A phenylalanine near the amino terminus sits amid tyrosines and acidic side chains on a largely helical face of the target, the UPF0122 protein PBV87_13690 from Eubacteriales. The binder is an antibody Fv, numbered sequentially along each chain.

Target: MEKFVEVSYLYDFYESLLTDKQRDLLMRYYFDDLSLGELATTYNISRQSVFDTIKKAEQKMLDLESKLELWTKYVKQEKILTEVKDKLKQCSPLGETEKEKQLQEAIALLEQLSSEM

Starting design: VH: DVQLQESGPSLVKPSQTLSLTCSVTGDPNRFDAWSWIRKFPGNRLEYMGYVLYKGRTRYNPSLKSRISITRDTSKNQYYLDLNSVTTEDTATYYCANVLDAYWGQGTLVTVSA VL: DIVLTQSPATLSVTPGNSVSLSCRASQSIGKELHWYQQKSHESPRLLIKYASERISGIPSRFSGSGSGTDFTLSINSVETEDFGMYFCQQTGNRGTTFGGGTKLEIK

Predicted starting complex, target first:
């Protein structure tokens, strides 16, 4: 997965668990496209300190995801919900027996989602 | 399988806005990054930018002042707007999914007076 | 920005021989390097991701290696369908860039 994409998804789930400095530097570097040098100048610290802080923030979010799996669970839930929606949309043109099959499969997927929450 | 198709004008005048549409069919992963890439005469590739499912974008810094990439999730469509074009923007434009190996066929856009 | 330098610019080879294509990054990118093939009048095709991970459906004669700043795409026993342009792409650090390409042509 491309680094910016990975950081974007992890940030959406974990940014509130970063320190204010970590969050600000990470956001400005990845989302505002500021260079390490520009950030170093703005915060009156070394380029290495900016880099280290950003790397620590990235690693902290990865460690949180390894334990909490909020992103992983969200992706799985979205896939199940999409499949349920597709099965329900497919029911309109079907005969009665096939409608019942699609409805039962959708219900089973919803029950699976509920048991995993 | 996921399929991508670019559409839009093949000829644009200098100073105008180049506007392209990428239509995605099949079963696309909504969490992928959806990107625009262009190939100049002479076979040089340039990554222009991409958009994520929540609308967050990333642009090539050389284009940032005049590029906009947007999406319409309900239509599975992704859009490129490039403002203030010049003849140097003449290229074949591709939409693509980052690292999942899905590319459109490309559309040649010529910028000429 | 990270600059990718591909060498050689053109590589002439007789089918059946093996070749290696080089991509060098201006700073370390770990394994965040990917290889594409583009034949005339076709869209680019992803061959290798993350330096060495061959994409499903790509022939085993294609292999990738390297990390850090030096990367290699190897093609064992080149076939006639392999001729075309080869690009490296990096996705590490800050943004995405392509190398200038290597043209693989028949000798």
């Amino acid at each position: 997965m491309e680094k910016f994409v990975e950081v974007s998804y992890l940030y959406d789930f974990y940014e509130s668990l970063l320190t204010d400095k970590q969050r600000d530097l990470l956001m400005r570097y990845y989302f505002d496209d500021l260079s390490l040098g520009e950030l170093a100048t703005t915060y009156n610290i070394s380029r290495q300190s900016v880099f280290d802080t950003i790397k620590k923030a990235e690693q902290k979010m990865l460690d949180l995801e390894s334990k909490l799996e909020l992103w992983t669970k969200y992706v799985k839930q979205e896939k199940i919900l999409t499949e349920v929606k597709d099965k329900l949309k497919q029911c309109s043109p079907l005969g009665e027996t096939e409608k019942e099959k699609q409805l039962q499969e959708a219900i089973a997927l919803l029950e699976q989602l509920s048991s995993e929450m | 399988d996921v399929q991508l198709q670019e559409s839009g004008p093949s000829l644009v005048k200098p100073s105008q806005t180049l506007s392209l549409t990428c239509s995605v069919t099949g079963d696309p992963n909504r969490f992928d990054a959806w990107s625009w890439i262009r190939k100049f005469p002479g076979n040089r590739l340039e990554y222009m930018g991409y958009v994520l499912y929540k609308g967050r974008t990333r642009y090539n810094p050389s284009l940032k002042s005049r590029i906009s990439i947007t999406r319409d999730t309900s239509k599975n469509q992704y859009y490129l707007d490039l403002n203030s074009v010049t003849t140097e923007d003449t290229a074949t434009y591709y939409c693509a999914n980052v690292l999942d190996a899905y590319w459109g066929q490309g559309t040649l856009v010529t910028v000429s007076a | 920005d990270i600059v990718l330098t591909q060498s050689p610019a053109t590589l002439s080879v007789t089918p059946g021989n093996s070749v290696s294509l080089s991509c060098r990054a201006s700073q370390s990118i770990g394994k965040e390097l990917h290889w594409y093939q583009q034949k005339s009048h076709e869209s680019p095709r992803l061959l290798i991701k993350y330096a060495s991970e061959r994409i499903s459906g790509i022939p085993s004669r294609f292999s990738g290696s390297g990390s850090g700043t030096d990367f290699t795409l190897s093609i064992n026993s080149v076939e006639t369908e392999d001729f075309g342009m080869y690009f490296c792409q990096q996705t590490g650090n800050r943004g995405t860039t392509f190398g200038g390409g290597t043209k693989l042509e028949i000798k």

All structures and binding outcomes here are computed, not measured in the laboratory. Each round alters the incumbent, the best design so far, and only improvements are carried forward.

In round 1, heavy L52R+R58M is predicted to hurt binding severely. Heavy Leu52 had rested on target Val5, while heavy Arg58 touched target Phe4 and formed a salt bridge with Asp33. The variant has no reliable pose, so either a charge beside valine or the lost ion pair could be responsible.

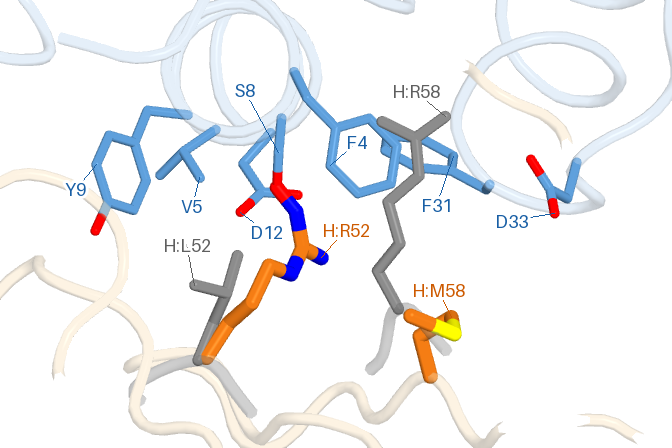
Heavy L52R+R58M near target Phe4, Val5 and Asp33, with old side chains gray, new ones orange and target residues blue. Dashes in these pictures mark polar contacts in a single prediction; the description keeps to bonds found in a majority of the models.

If heavy F31I+Y50F is introduced in round 2, predicted binding stays about the same. Heavy Ile31 keeps the backbone hydrogen bond to target Tyr9 and the packing against Tyr9, Tyr74, Val75 and Glu78, adding Trp71. Heavy Phe50 leaves target Glu2 but retains Phe4 and Val5. Neither the ring at 31 nor the hydroxyl at 50 appears essential.

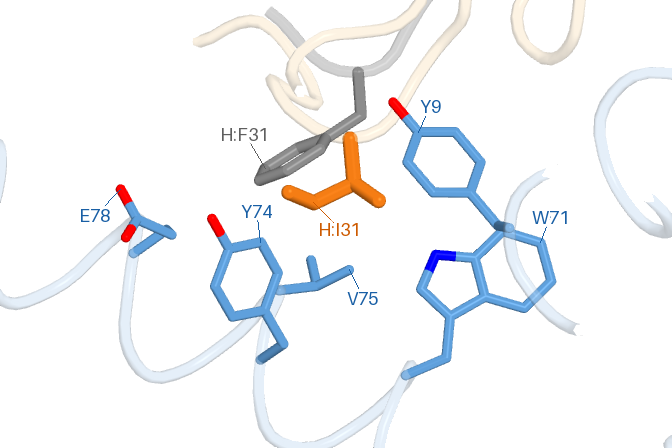
Heavy F31I among target Tyr9, Trp71, Tyr74 and Val75.

Should the binder carry heavy F31V + light N93W, as in round 3, its expected affinity holds steady. The smaller valine loses target Tyr9 but still meets Tyr74, Val75 and Glu78. Light Trp93, like the asparagine before it, only grazes target Lys3 and Tyr29, so its bulk finds little use.

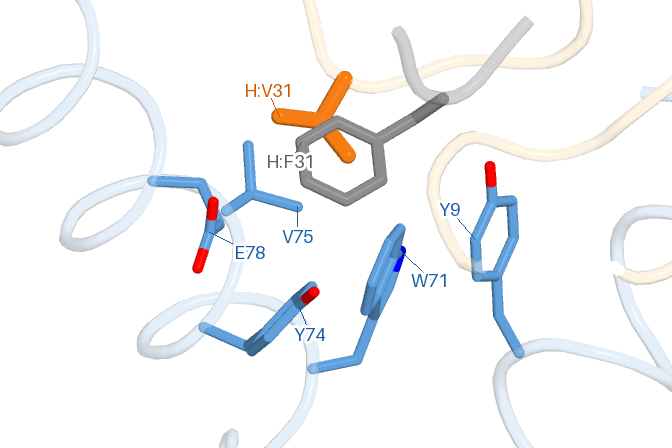
Heavy F31V beside target Tyr9, Tyr74, Val75 and Glu78.

Round 4 gives heavy F31Y+R58G, a variant predicted to associate less readily than the incumbent. Tyrosine brings a hydroxyl to a largely nonpolar contact, and glycine removes the side chain that paired with target Asp33. Without a dependable pose, the cause remains open.

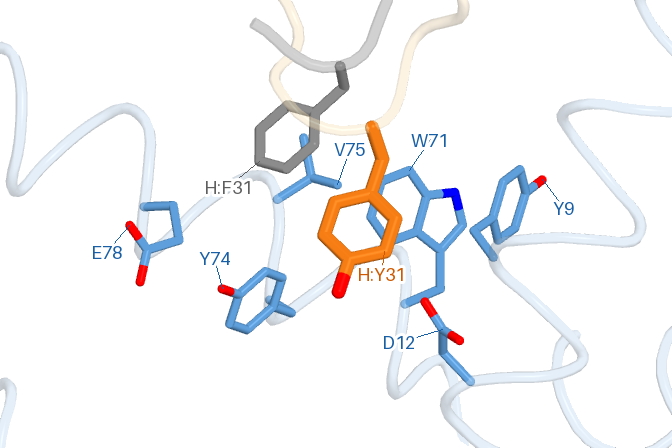
Heavy F31Y with target Tyr9, Asp12, Tyr74 and Val75.

Relative to the incumbent, heavy F31E + light R94Y in round 5 strongly disfavors the modelled complex. Light Arg94 had hydrogen-bonded to the backbone of target Asp33. A carboxylate at heavy 31 would plausibly be costly to bury beside target Val75 and Glu78, although the placement is uncertain and neither change is isolated.

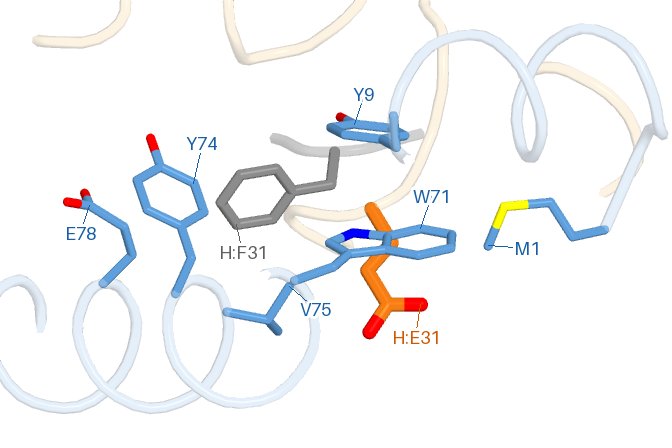
Heavy F31E near target Tyr9, Val75 and Glu78.

In round 6, heavy R56K + light R94G is predicted to be roughly neutral. Heavy Lys56 loses target Phe4 but preserves the salt bridge to Asp12 and packing on target Phe31, suggesting that either cation can serve. Light Gly94 gives up the bond to target Asp33, while a shifted pose brings heavy Arg58 against target Tyr30.

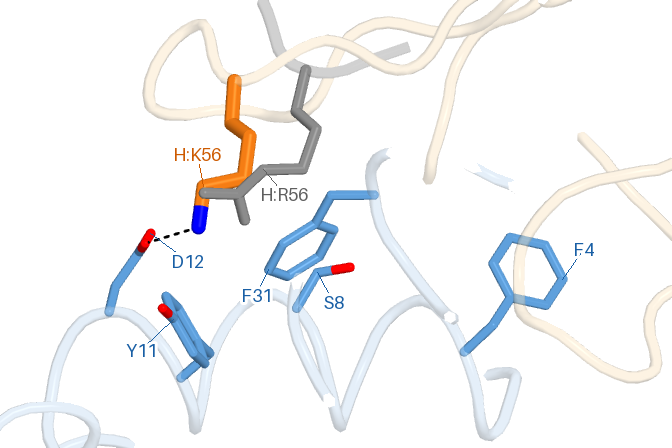
Heavy R56K with target Phe4, Asp12 and Phe31.

If heavy Y50W is introduced in round 7, predicted binding improves, and the variant becomes the incumbent. Tyrosine had touched target Glu2, Phe4 and Val5, whereas tryptophan rests on Phe4 alone. Its broad indole may cover that ring better. Elsewhere, heavy Arg30, Lys54 and Arg56 gain packing on target Thr82, Phe13 and Tyr11 respectively, while heavy Leu52 leaves target Val5.

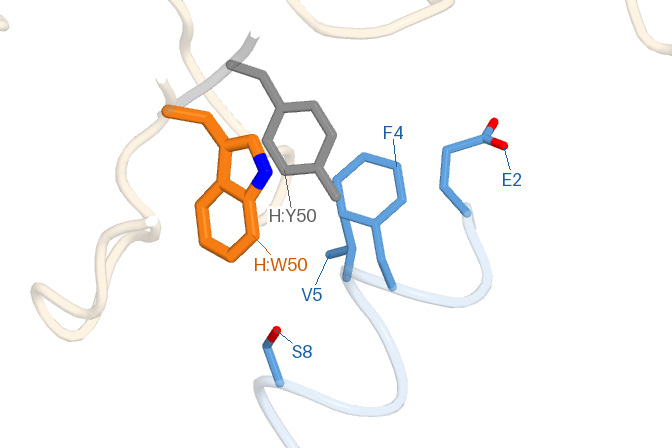
Heavy Y50W beside target Glu2, Phe4, Val5 and Ser8.

Should the binder carry heavy R56V, as in round 8, its computed affinity falls sharply. Arginine had lain against target Tyr11 and Phe31 and paired with Asp12. No convincing pose emerges, probably because valine lacks the reach and charge that lysine preserved.

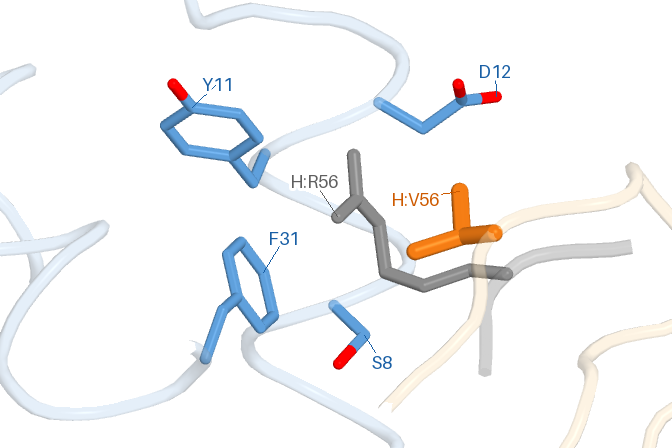
Heavy R56V near target Tyr11, Asp12 and Phe31.

Round 9 gives heavy R30S+D32M, predicted to associate far less readily. Heavy Arg30 had packed against and hydrogen-bonded to target Thr82, while heavy Asp32 only brushed target Tyr9. Serine may be too short to substitute, but the variant cannot be placed reliably and methionine may also contribute.

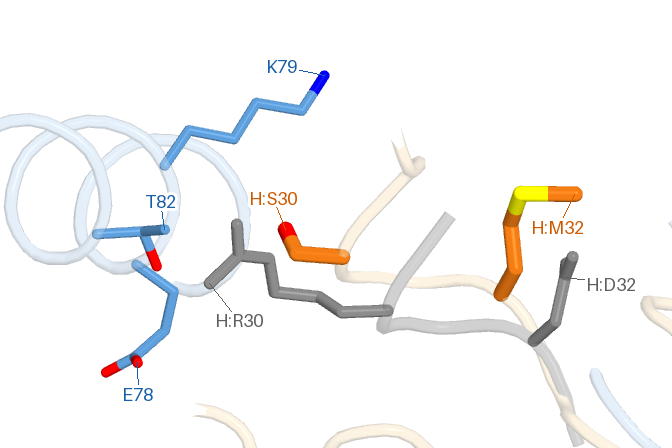
Heavy R30S+D32M with target Glu78, Lys79 and Thr82.

Compared with the incumbent, heavy R56V + light Y50F in round 10 strongly disfavors predicted complex formation. Light Phe50 lacks the hydroxyl suited to bonding target Glu2, and the pose is again unresolved. Since heavy R56V is so damaging alone, little can be inferred about that hydroxyl.

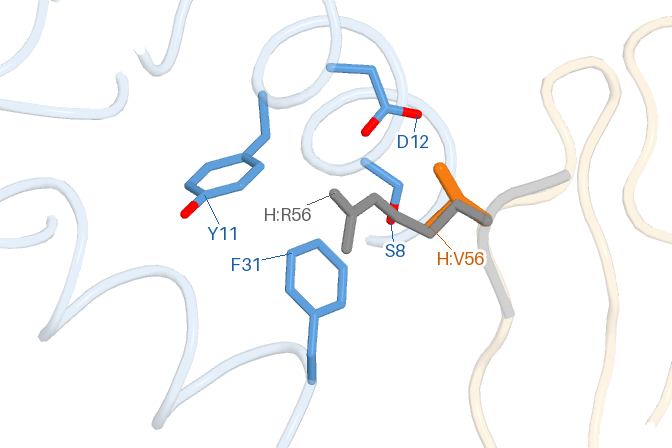
Heavy R56V laid onto the earlier design's pose, near target Tyr11, Asp12 and Phe31.

In round 11, heavy R58H + light R94T is predicted to help binding, and both changes are kept. Heavy His58 replaces the salt bridge to target Asp33 with a hydrogen bond and lies against target Phe31. Light Thr94 exchanges contacts with target Tyr29 and the Asp33 to Ser35 loop for packing on Phe4, Tyr30 and Phe31. It also takes over heavy Arg58's bond to the target Tyr30 backbone. Together, the shorter polar residues seem to fit this aromatic cluster better.

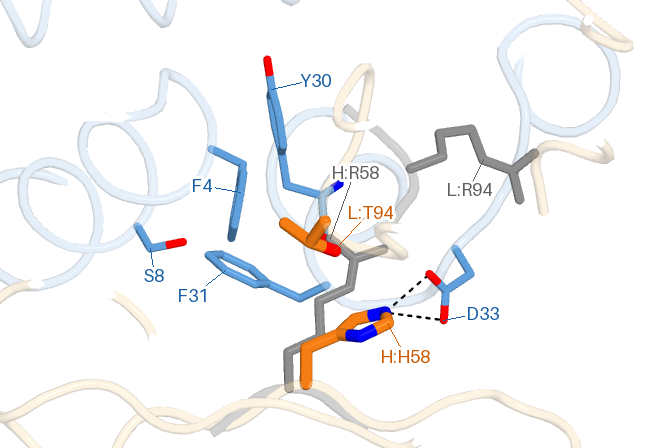
Heavy R58H + light R94T near target Phe4, Tyr30, Phe31 and Asp33, with the old binder laid onto the new pose.

If heavy W50L is introduced in round 12, modelled binding weakens greatly. Leucine still touches target Phe4, but heavy Ala33 no longer does, and heavy Tyr53 loses its hydrogen bond to target Glu78. With tyrosine and phenylalanine tolerated and tryptophan favored, this position appears to need a broad aromatic face.

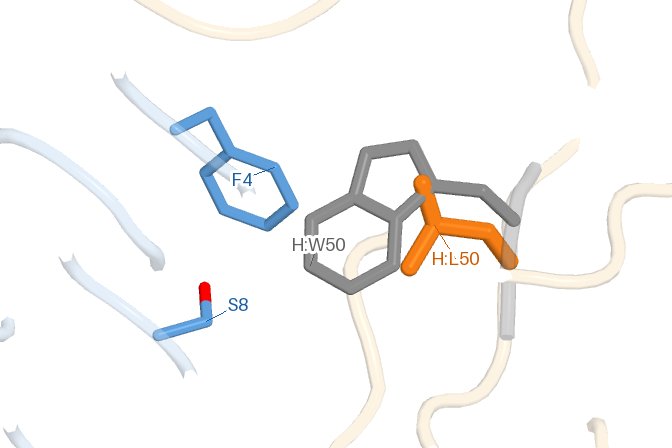
Heavy W50L beside target Phe4 and Ser8.

Should the binder carry heavy V98G + light N93F, as in round 13, its expected affinity rises, and the pair joins the incumbent. Glycine surrenders valine's contact with target Phe4, while light Phe93 extends packing from target Tyr29 to Tyr30. Added ring contact and a roomier heavy loop are both plausible causes. Aromaticity alone is an incomplete explanation, since light Trp93 scarcely engaged the target in an earlier background.

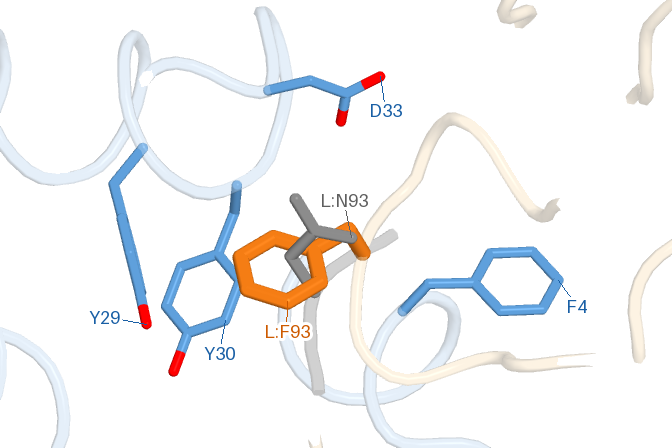
Light N93F with target Phe4, Tyr29, Tyr30 and Asp33.

Round 14 gives heavy F31L + light G92D, computed to associate much less readily. Heavy Leu31 packs on target Tyr9 and Val75 but loses Lys79, along with the Tyr74 and Glu78 contacts that isoleucine and valine had retained. That retreat may matter. Light Asp92 hardly meets the target, though replacing glycine could strain its loop.

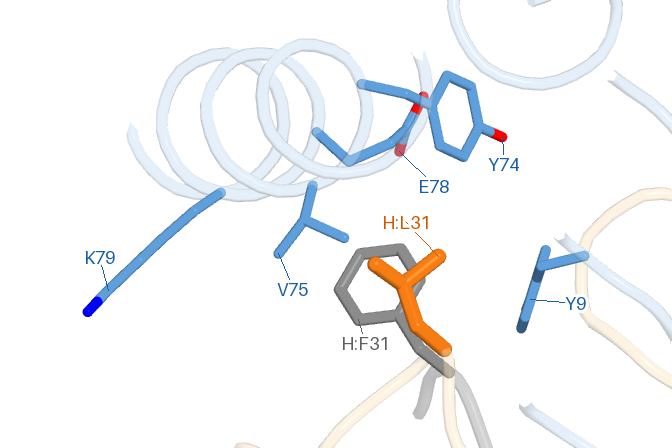
Heavy F31L among target Tyr9, Tyr74, Val75, Glu78 and Lys79.

Relative to the incumbent, light S28T in round 15 leaves predicted complex formation essentially unaffected and is not kept. Both side chains merely skim target Tyr29, so the added methyl group has little to engage.

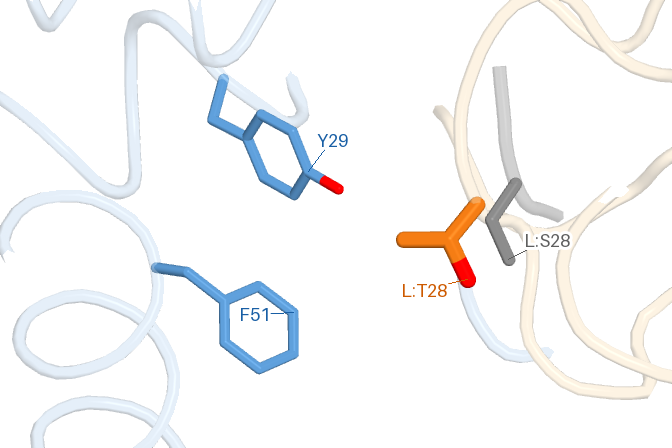
Light S28T near target Tyr29 and Phe51.

In round 16, heavy H58N + light T91D is predicted to hurt binding badly. Heavy Asn58 loses histidine's bond to the backbone of target Phe31. Light Thr91 had packed on target Glu2 and Phe4 and shared a backbone hydrogen bond with Phe4; aspartate instead meets target Met1 in a shifted pose. Repulsion from Glu2 may contribute, but the two changes cannot be separated.

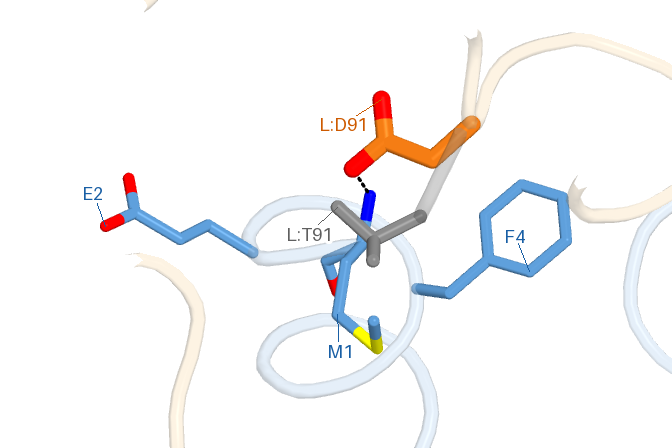
Light T91D beside target Met1, Glu2 and Phe4.

The best design is therefore that of round 13, carrying heavy Y50W+R58H+V98G and light N93F+R94T. It is predicted to bind far better than the start, with moderate confidence in the modelled interface.

Final design: VH: DVQLQESGPSLVKPSQTLSLTCSVTGDPNRFDAWSWIRKFPGNRLEYMGWVLYKGRTHYNPSLKSRISITRDTSKNQYYLDLNSVTTEDTATYYCANGLDAYWGQGTLVTVSA VL: DIVLTQSPATLSVTPGNSVSLSCRASQSIGKELHWYQQKSHESPRLLIKYASERISGIPSRFSGSGSGTDFTLSINSVETEDFGMYFCQQTGFTGTTFGGGTKLEIK

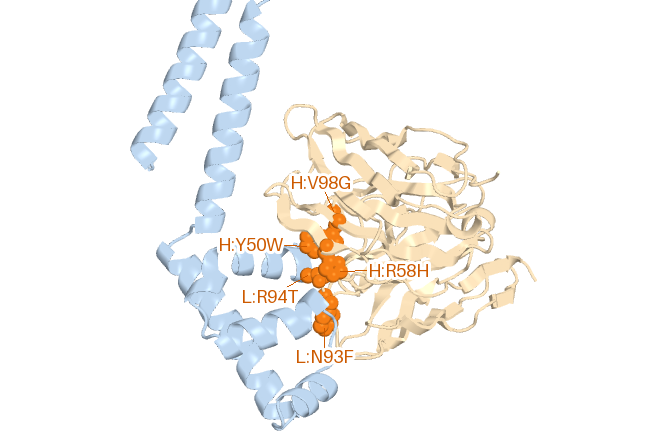
The final complex, with the target pale blue, the binder pale orange and side chains that differ from the start as orange spheres.

The predictions favor a binder that surrounds target Phe4, with a large aromatic at heavy 50 supported by heavy Ala33 and light Thr91 and Thr96. They also favor a long cation at heavy 56 to pair with target Asp12. Along target Tyr29 to Phe31, they prefer compact polar residues, heavy His58 with light Thr94, and a phenyl ring at light 93 accompanied by heavy Gly98, each supported only as a pair. Heavy 31 appears to suit a nonpolar side chain that reaches target Tyr74, Val75 and Glu78, with heavy Arg30 extending to target Thr82.

The clearest things to avoid are a short, uncharged residue at heavy 56 and a smaller aliphatic one at heavy 50. Less certainly, the predictions discourage new acidic side chains near target Glu2 or Glu78.